A nanobody against a bacterial DUF3303 protein

The target was a bacterial DUF3303 domain-containing protein. Its site comprised a loop rich in glycine and proline, flanked by helices and strands.

Target sequence: MKFLMSWTLPHGDAYRAAVKRFLETGGSPPAGAQLIGRWHGSNGKGFAIAESDDPKAIFHWMAEWYEFMAIEATPLVEDADGAAVLQSLYG

Starting nanobody: QVQLVESGGGSVQPGESLRLSCQASGRSIVNFDVAWYRQAPGKQRELVARINWIGTAEYGDSAWGRFTISRDNTRNTVYLQMTSLNVEDTAVYYCNGSAYIGYRSGDREDYWGRGTQVTVSS

A model of the two together, with the target as the first chain:
Amino acid sequence: MKFLMSWTLPHGDAYRAAVKRFLETGGSPPAGAQLIGRWHGSNGKGFAIAESDDPKAIFHWMAEWYEFMAIEATPLVEDADGAAVLQSLYG
Amino acid sequence: QVQLVESGGGSVQPGESLRLSCQASGRSIVNFDVAWYRQAPGKQRELVARINWIGTAEYGDSAWGRFTISRDNTRNTVYLQMTSLNVEDTAVYYCNGSAYIGYRSGDREDYWGRGTQVTVSS
Repeated sequence: MKFLMSWTLPHGDAYRAAVKRFLETGGSPPAGAQLIGRWHGSNGKGFAIAESDDPKAIFHWMAEWYEFMAIEATPLVEDADGAAVLQSLYG
Repeated sequence: QVQLVESGGGSVQPGESLRLSCQASGRSIVNFDVAWYRQAPGKQRELVARINWIGTAEYGDSAWGRFTISRDNTRNTVYLQMTSLNVEDTAVYYCNGSAYIGYRSGDREDYWGRGTQVTVSS
């Protein structure tokens, strides 16, 4: 299952600490989750696509960063699956 | 899991160039450090070049400014451009990818390709 991970970077000392941790580890996911891609917005927001079948792994990843910022995880469906659901409802 | 597949090897004459590719599949390598190693018959495996996830490169002594490592994350691929090849560059070249697993464990995951042969002979 894919998740949109999204966050807003903190300010001040928390920002500096989060940056240090990111540069030291590459922001790598814990066991049970995969990083598919990551993008940094110019407005202090960040986004990543994660893949996991284990909601505990997604929680673990978000929890590792809670000291700096809240990360939101939005479950996603593939385009074809979304279309199939919409066709069944409105088609 | 990550699969690494090397390509671009072959036989060339001294002074010629080759470009090796390491194609990753299964996962994005955006957070991976990627390296090329080589092993010649009767020798220990040695680092040729490494490029970290930020894109900073470092080179082993054998590269002598003749080789350039680069990465293209959109193609999930790392390249080794080799120029001015000589017979001493004859070896199997291996791609290695590694990354942290989270930040608290201190563990790293590590993957190796099966290698591609480079032969330099006159």

All structures and outcomes were computed rather than measured, with each effect judged from a model's assessment of the interface. Numbering runs sequentially along each chain, not by an antibody scheme.

At the start, the nanobody's CDR1 lay along the target strand at Gln34 to Ile36, and Trp53 of CDR2 rested on target Phe22, Leu23 and Gly26. CDR3 followed the target loop from Ser28 to Ala31 and reached the helical residues Arg21, Thr25 and Glu64. Each variant was compared with its parent, the best design up to that point.

The first variant combined S28T in CDR1 with Y100F in CDR3. Binder Ser28 had touched target Ile36 and hydrogen-bonded to its backbone, while Tyr100 lay on target Thr25 and bonded through its main chain to target Ser28. The variant was predicted to bind more tightly and became the parent. Thr28 made a main-chain hydrogen bond with target Leu35 and contacted Leu35 through Gly37. Phe100 kept the tyrosine's contacts, suggesting that the hydroxyl was dispensable, though neither mutation was tested alone.

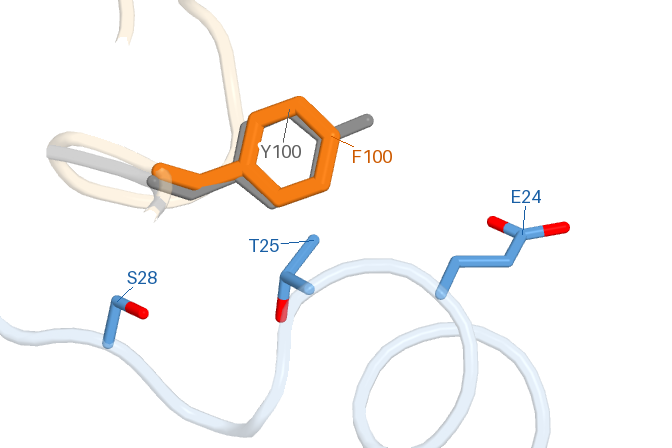
Y100F beside target Glu24, Thr25 and Ser28, with the old side chain gray, the new one orange and the target blue. Each close-up shows one of several predicted models, with close polar atoms joined by dashes; the description keeps to bonds found in a majority of the models.

Next came G26Y and Y103S. Binder Gly26 had only grazed target Gln34 and Ile36, and Tyr103 had leaned on target Arg21 and Glu64. Predicted affinity was higher, and both mutations were carried forward. Tyr26 made little contact, but Ser103 settled against target Gly27 and Trp65, hydrogen-bonding to Trp65 and the backbone of target Ser28. This spot between loop and helices may have suited an aromatic ring poorly.

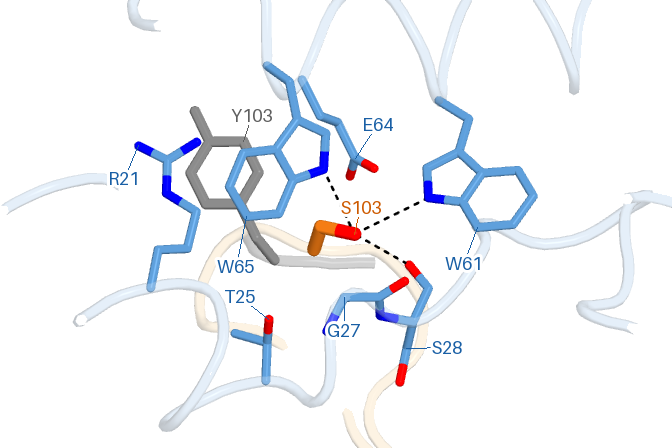
Y103S among target Arg21, Gly27, Ser28, Glu64 and Trp65.

T28S and S103F altered the threonine now hydrogen-bonded to target Gln34 and Leu35 and the serine bonded to target Ser28, Glu64 and Trp65. This was a poorer predicted binder. Those bonds disappeared, leaving binder Ser28 against target Ile36 and Phe103 against target Arg21 and Glu64. Like the earlier tyrosine, the ring apparently could not settle where serine had.

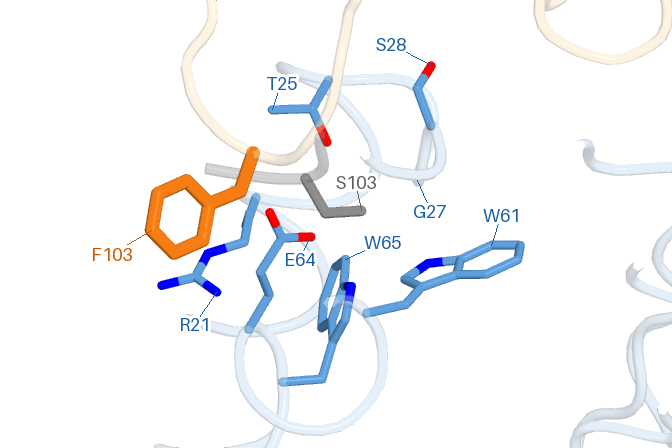
S103F with target Arg21, Ser28, Glu64 and Trp65.

Within CDR3, I101L replaced the isoleucine resting on target Pro30 and Ala31, and S103Y the serine beside target Gly27 and Trp65. The pair was predicted to be strongly deleterious. The model could not place the nanobody reliably, so no contacts were available to explain the loss.

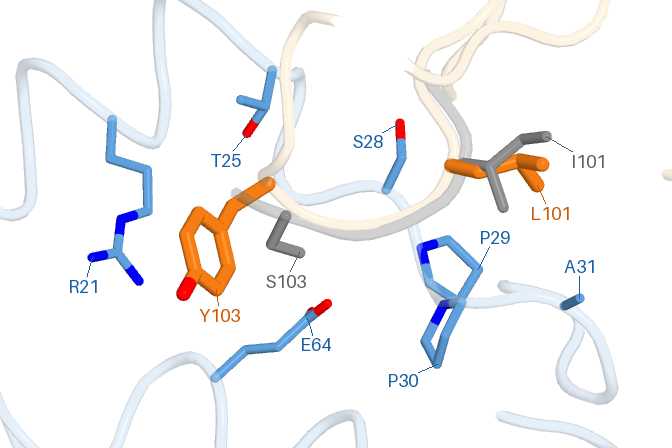
S103Y and I101L near target Arg21, Pro30, Ala31 and Glu64.

Y26G removed a ring that merely brushed target Gln34, while S103F again replaced the serine bonded to target Ser28 and Trp65. Predicted affinity was much lower, and the binding mode was uncertain. Another loss with an aromatic residue at 103 suggested a poor fit there, although glycine may also have loosened CDR1.

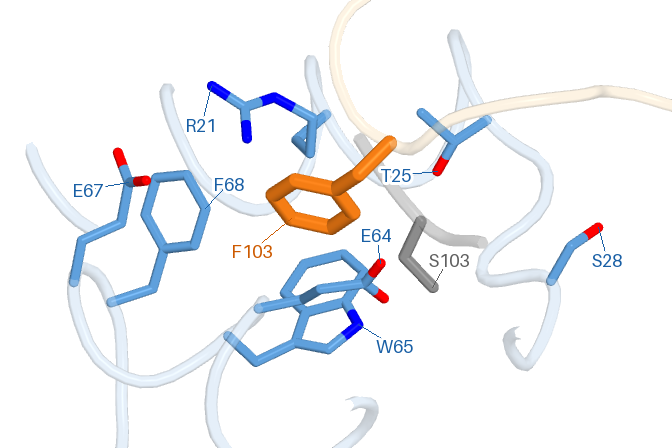
S103F alongside target Arg21, Glu64, Trp65 and Phe68.

V30M and R104E followed. Binder Val30 had touched target Leu35, and Arg104 had lain against target Glu64, near the like charge of target Arg21. Together the mutations were expected to hurt. Met30 added contact with target Gly37, but Glu104 put a negative charge beside target Glu64, perhaps trading one repulsion for a costlier one.

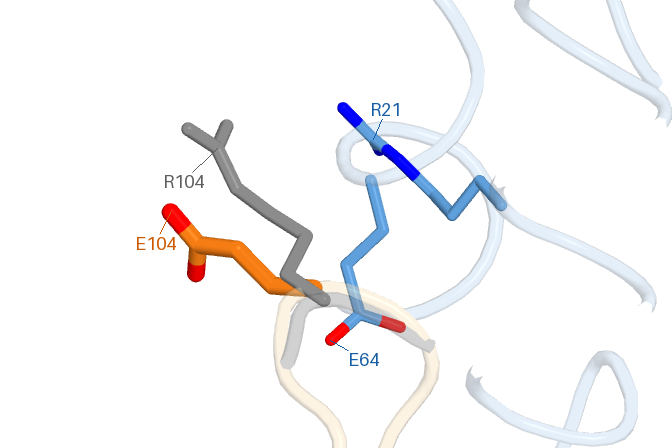
R104E with target Arg21 and Glu64.

V30M was also paired with T28D, changing the valine on target Leu35 and the threonine that engaged target Gln34 to Ile36. The variant was predicted to bind more weakly. Met30 reached target Gly37 and Arg38, but Asp28 lost the hydrogen bonds and scarcely met the strand. A carboxylate was plausibly unwelcome beside the target's nonpolar Leu35 and Ile36.

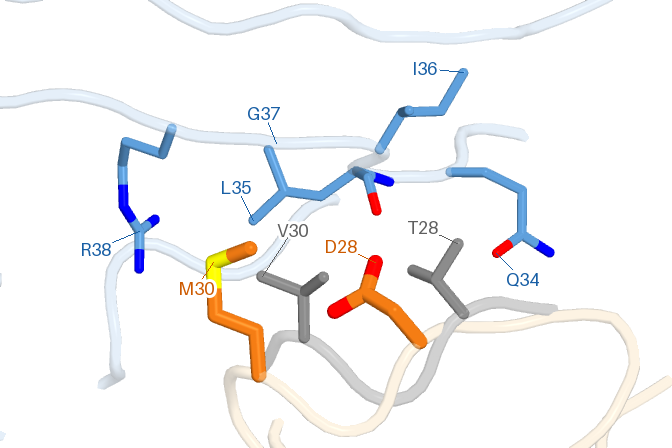
T28D and V30M along target Gln34 to Arg38.

N31W and G102M enlarged an asparagine that hydrogen-bonded to target Ser28 and a glycine whose backbone paired with that of target Pro29. The result was a far poorer predicted binder. No dependable pose emerged; either position may have lacked room for a bulky side chain.

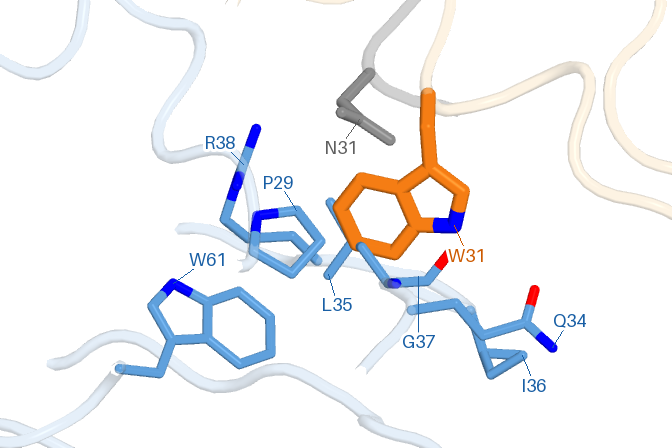
N31W, laid onto the parent's pose, near target Pro29, Leu35, Arg38 and Trp61.

R27Y and S103I changed a CDR1 arginine that hardly reached target Gln34 and the serine held against target Gly27, Ser28 and Trp65. This variant was predicted to bind much more tightly and became the parent. Tyr27 lay across target Gln34, Ile36 and Glu51, binder Tyr26 now joined it on Ile36, and each tyrosine hydrogen-bonded to Glu51. Ile103 contacted target Arg21, Thr25, Gly27, Glu64 and Trp65, with its backbone bonded to Arg21 and Glu64. Better coverage of the strands and fuller nonpolar packing between the helices could both have contributed.

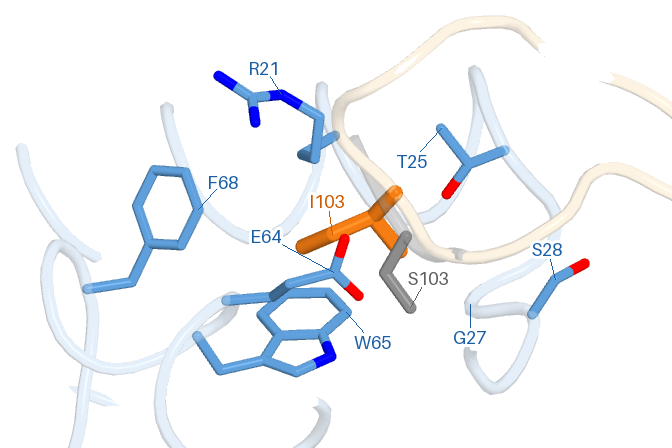
S103I among target Arg21, Thr25, Gly27, Glu64 and Trp65.

A99Y and I103L then replaced an alanine in faint contact with target Ser28 and the isoleucine between the target helices. Predicted affinity was far lower. Tyr99 gained a hydrogen bond to target Gln34. Leu103 kept the same neighbours but lost the backbone bond to target Arg21, and binder Arg104 left target Glu64, hinting that side-chain shape at 103 helped position the loop.

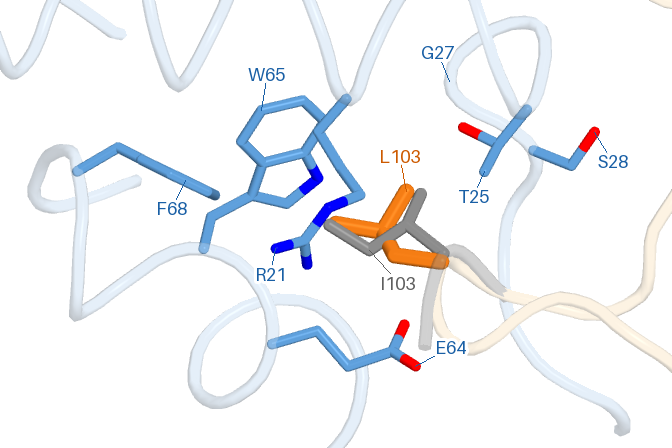
I103L with target Arg21, Thr25, Glu64 and Trp65.

In another variant, I103L altered the same helix contact while Y26F removed the hydroxyl from a tyrosine touching target Ile36 and bonded to Glu51. The combination was expected to hurt badly. Phe26 held no lasting contact, suggesting that the hydroxyl had tethered the ring. Leu103 again lacked the bond to target Arg21, so the cost could not be assigned to either mutation.

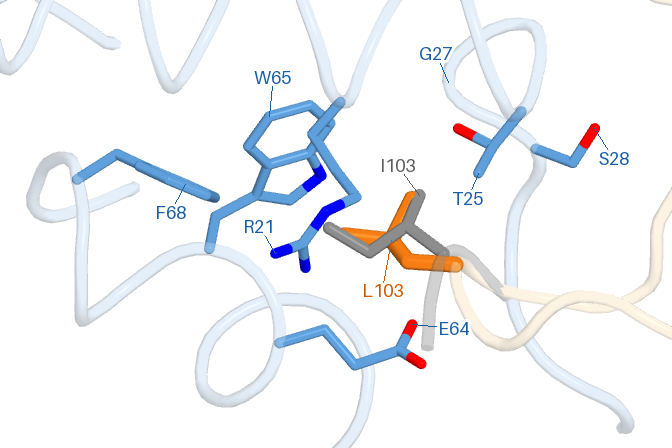
I103L beside target Arg21, Gly27, Trp65 and Phe68.

F100Y and I103P changed the ring on target Thr25 and the isoleucine whose backbone bonded to target Arg21 and Glu64. This nanobody was predicted to bind much more weakly. Tyr100 reproduced the phenylalanine's contacts, whereas Pro103 lost those hydrogen bonds and the contact with target Gly27. Proline's constrained backbone and missing amide hydrogen offered a likely explanation.

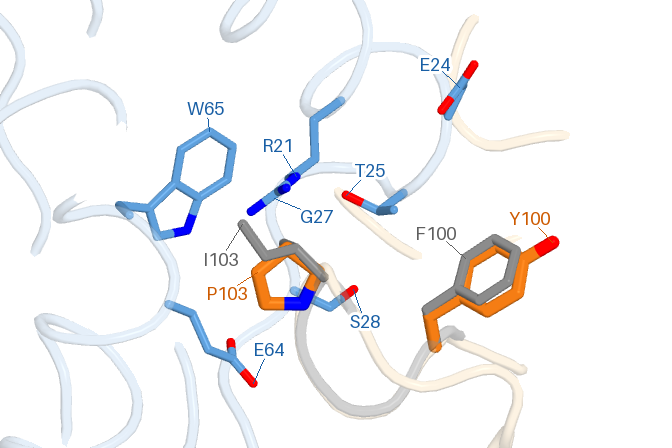
I103P and F100Y near target Arg21, Thr25, Ser28 and Glu64.

I101M and I103R exchanged the isoleucines lying on target Pro30 and Ala31 and between the target helices, respectively. They were predicted to be highly deleterious. The modelled complex was too uncertain to interpret, though arginine at 103 might have been repelled by target Arg21.

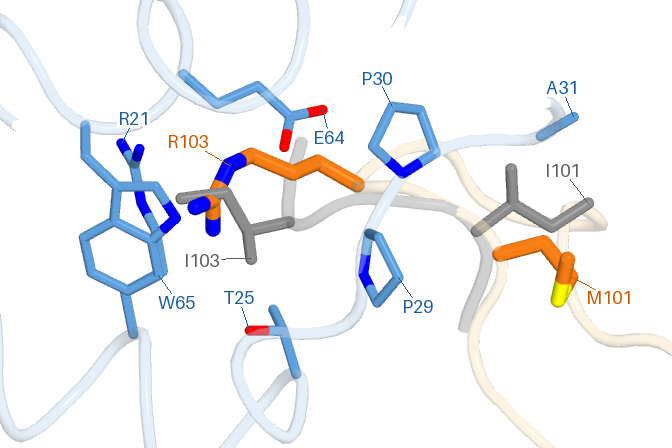
I103R and I101M with target Arg21, Pro30, Ala31 and Glu64.

Back in CDR1, T28S was combined with V30I. In this parent Thr28 touched target Leu35 and Ile36, pairing with the Leu35 backbone, and Val30 just brushed target Arg38. The pair was predicted to be roughly neutral, and the parent was retained. Binder Ser28 kept the backbone bond but no longer packed against target Leu35, while Ile30 contacted target Leu35 and Arg38, possibly compensating.

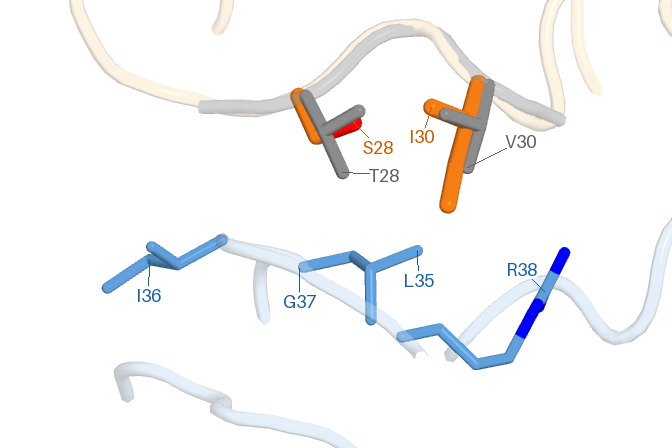
T28S and V30I along target Leu35 to Arg38.

Y27W and R104G replaced the tyrosine spanning target Gln34, Ile36 and Glu51 and the arginine on target Glu64. They gave a much poorer predicted binder. Trp27 still covered target Gln34 and Ile36, but neither it nor Tyr26 engaged target Glu51, and Gly104 made no stable contact. A large ring alone seemed insufficient at 27, although losing the arginine may also have mattered.

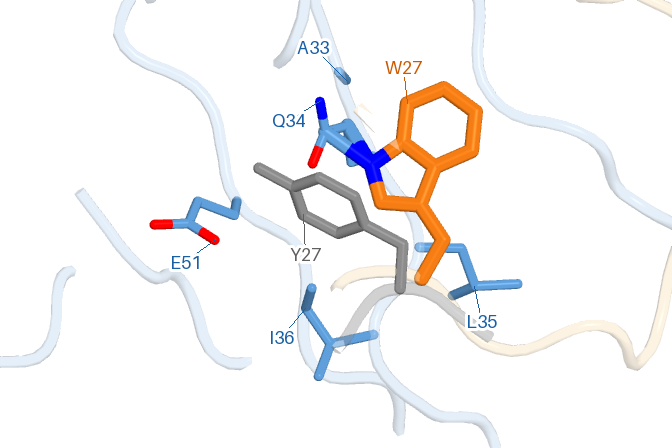
Y27W beside target Gln34, Ile36 and Glu51.

Y27R restored the starting residue in place of the tyrosine bonded to target Glu51, and A99V enlarged the alanine near target Ser28. Predicted affinity was much lower. Val99 remained peripheral, Arg27 touched only target Gln34, and Tyr26 again let go of target Ile36 and Glu51. This suggested that Tyr27 had helped hold its neighbour in place.

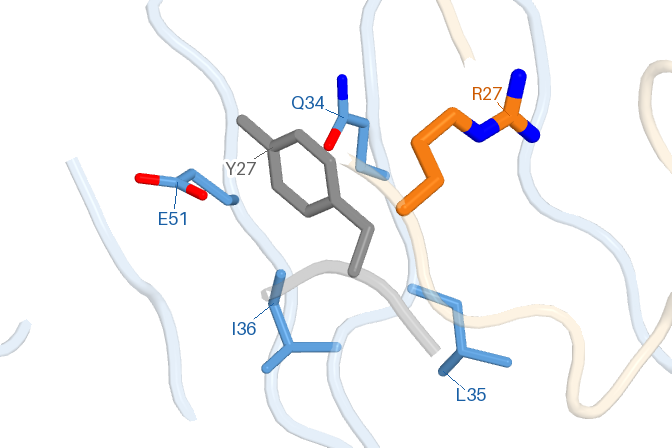
Y27R with target Gln34, Ile36 and Glu51.

Y27H and R104K put a smaller ring at the contact with target Gln34, Ile36 and Glu51, and a different cation at the contact with target Glu64. The variant was predicted to bind more weakly. His27 retained only target Gln34, while Lys104 gained a salt bridge to target Glu67. That bridge apparently did not make up for the lost strand contacts.

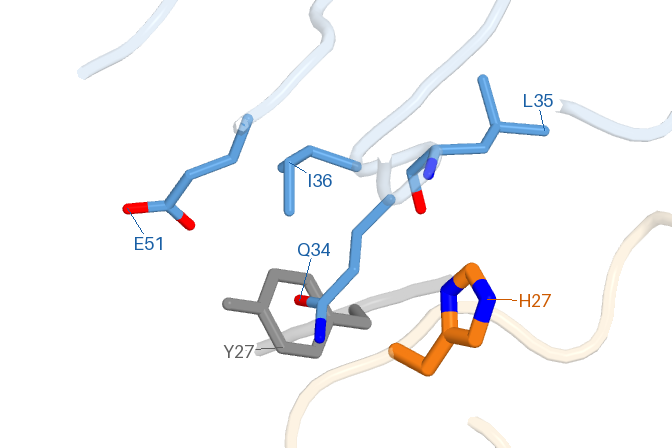
Y27H near target Gln34, Ile36 and Glu51.

The best design overall was therefore the variant made with R27Y and S103I. Relative to the start it carried G26Y, R27Y, S28T, Y100F and Y103I, and its predicted affinity was far higher, with a confidently modelled interface.

Final nanobody: QVQLVESGGGSVQPGESLRLSCQASYYTIVNFDVAWYRQAPGKQRELVARINWIGTAEYGDSAWGRFTISRDNTRNTVYLQMTSLNVEDTAVYYCNGSAFIGIRSGDREDYWGRGTQVTVSS

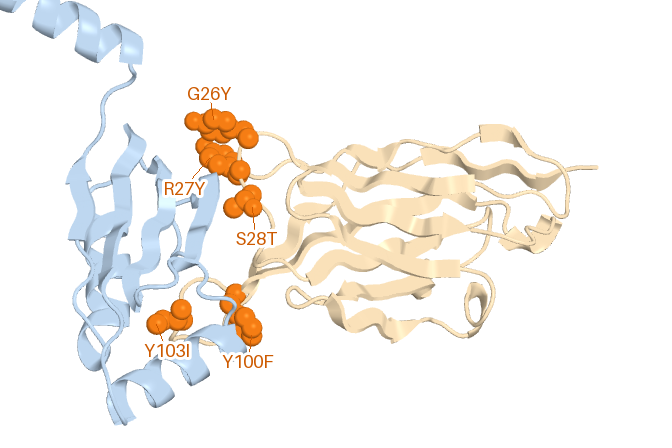
The final complex, with the target pale blue, the nanobody pale orange and side chains that differ from the start as orange spheres.

On the target's strands, the predictions favored tyrosines at binder positions 26 and 27, whose rings covered target Ile36 and whose hydroxyls could bond to Glu51. They favored threonine at 28 against target Leu35 and Ile36, with serine tolerated alongside Ile30. Between the helices they favored isoleucine at 103, combining compact nonpolar packing with backbone bonds to target Arg21 and Glu64. The binder's Asn31, Ile101 and Gly102 held the target loop, and either phenylalanine or tyrosine at 100 covered target Thr25. Binder Trp53, never varied, covered target Phe22 and Leu23.

Because mutations came in pairs, the cautions are inferences. The predictions disfavored aromatic residues, leucine, proline or arginine at binder position 103, acidic residues at 28 or 104, added bulk at 31 and 102, and replacement of Ile101 or either CDR1 tyrosine. What they favored was close nonpolar packing that preserved the hydrogen bonds at both ends of the site.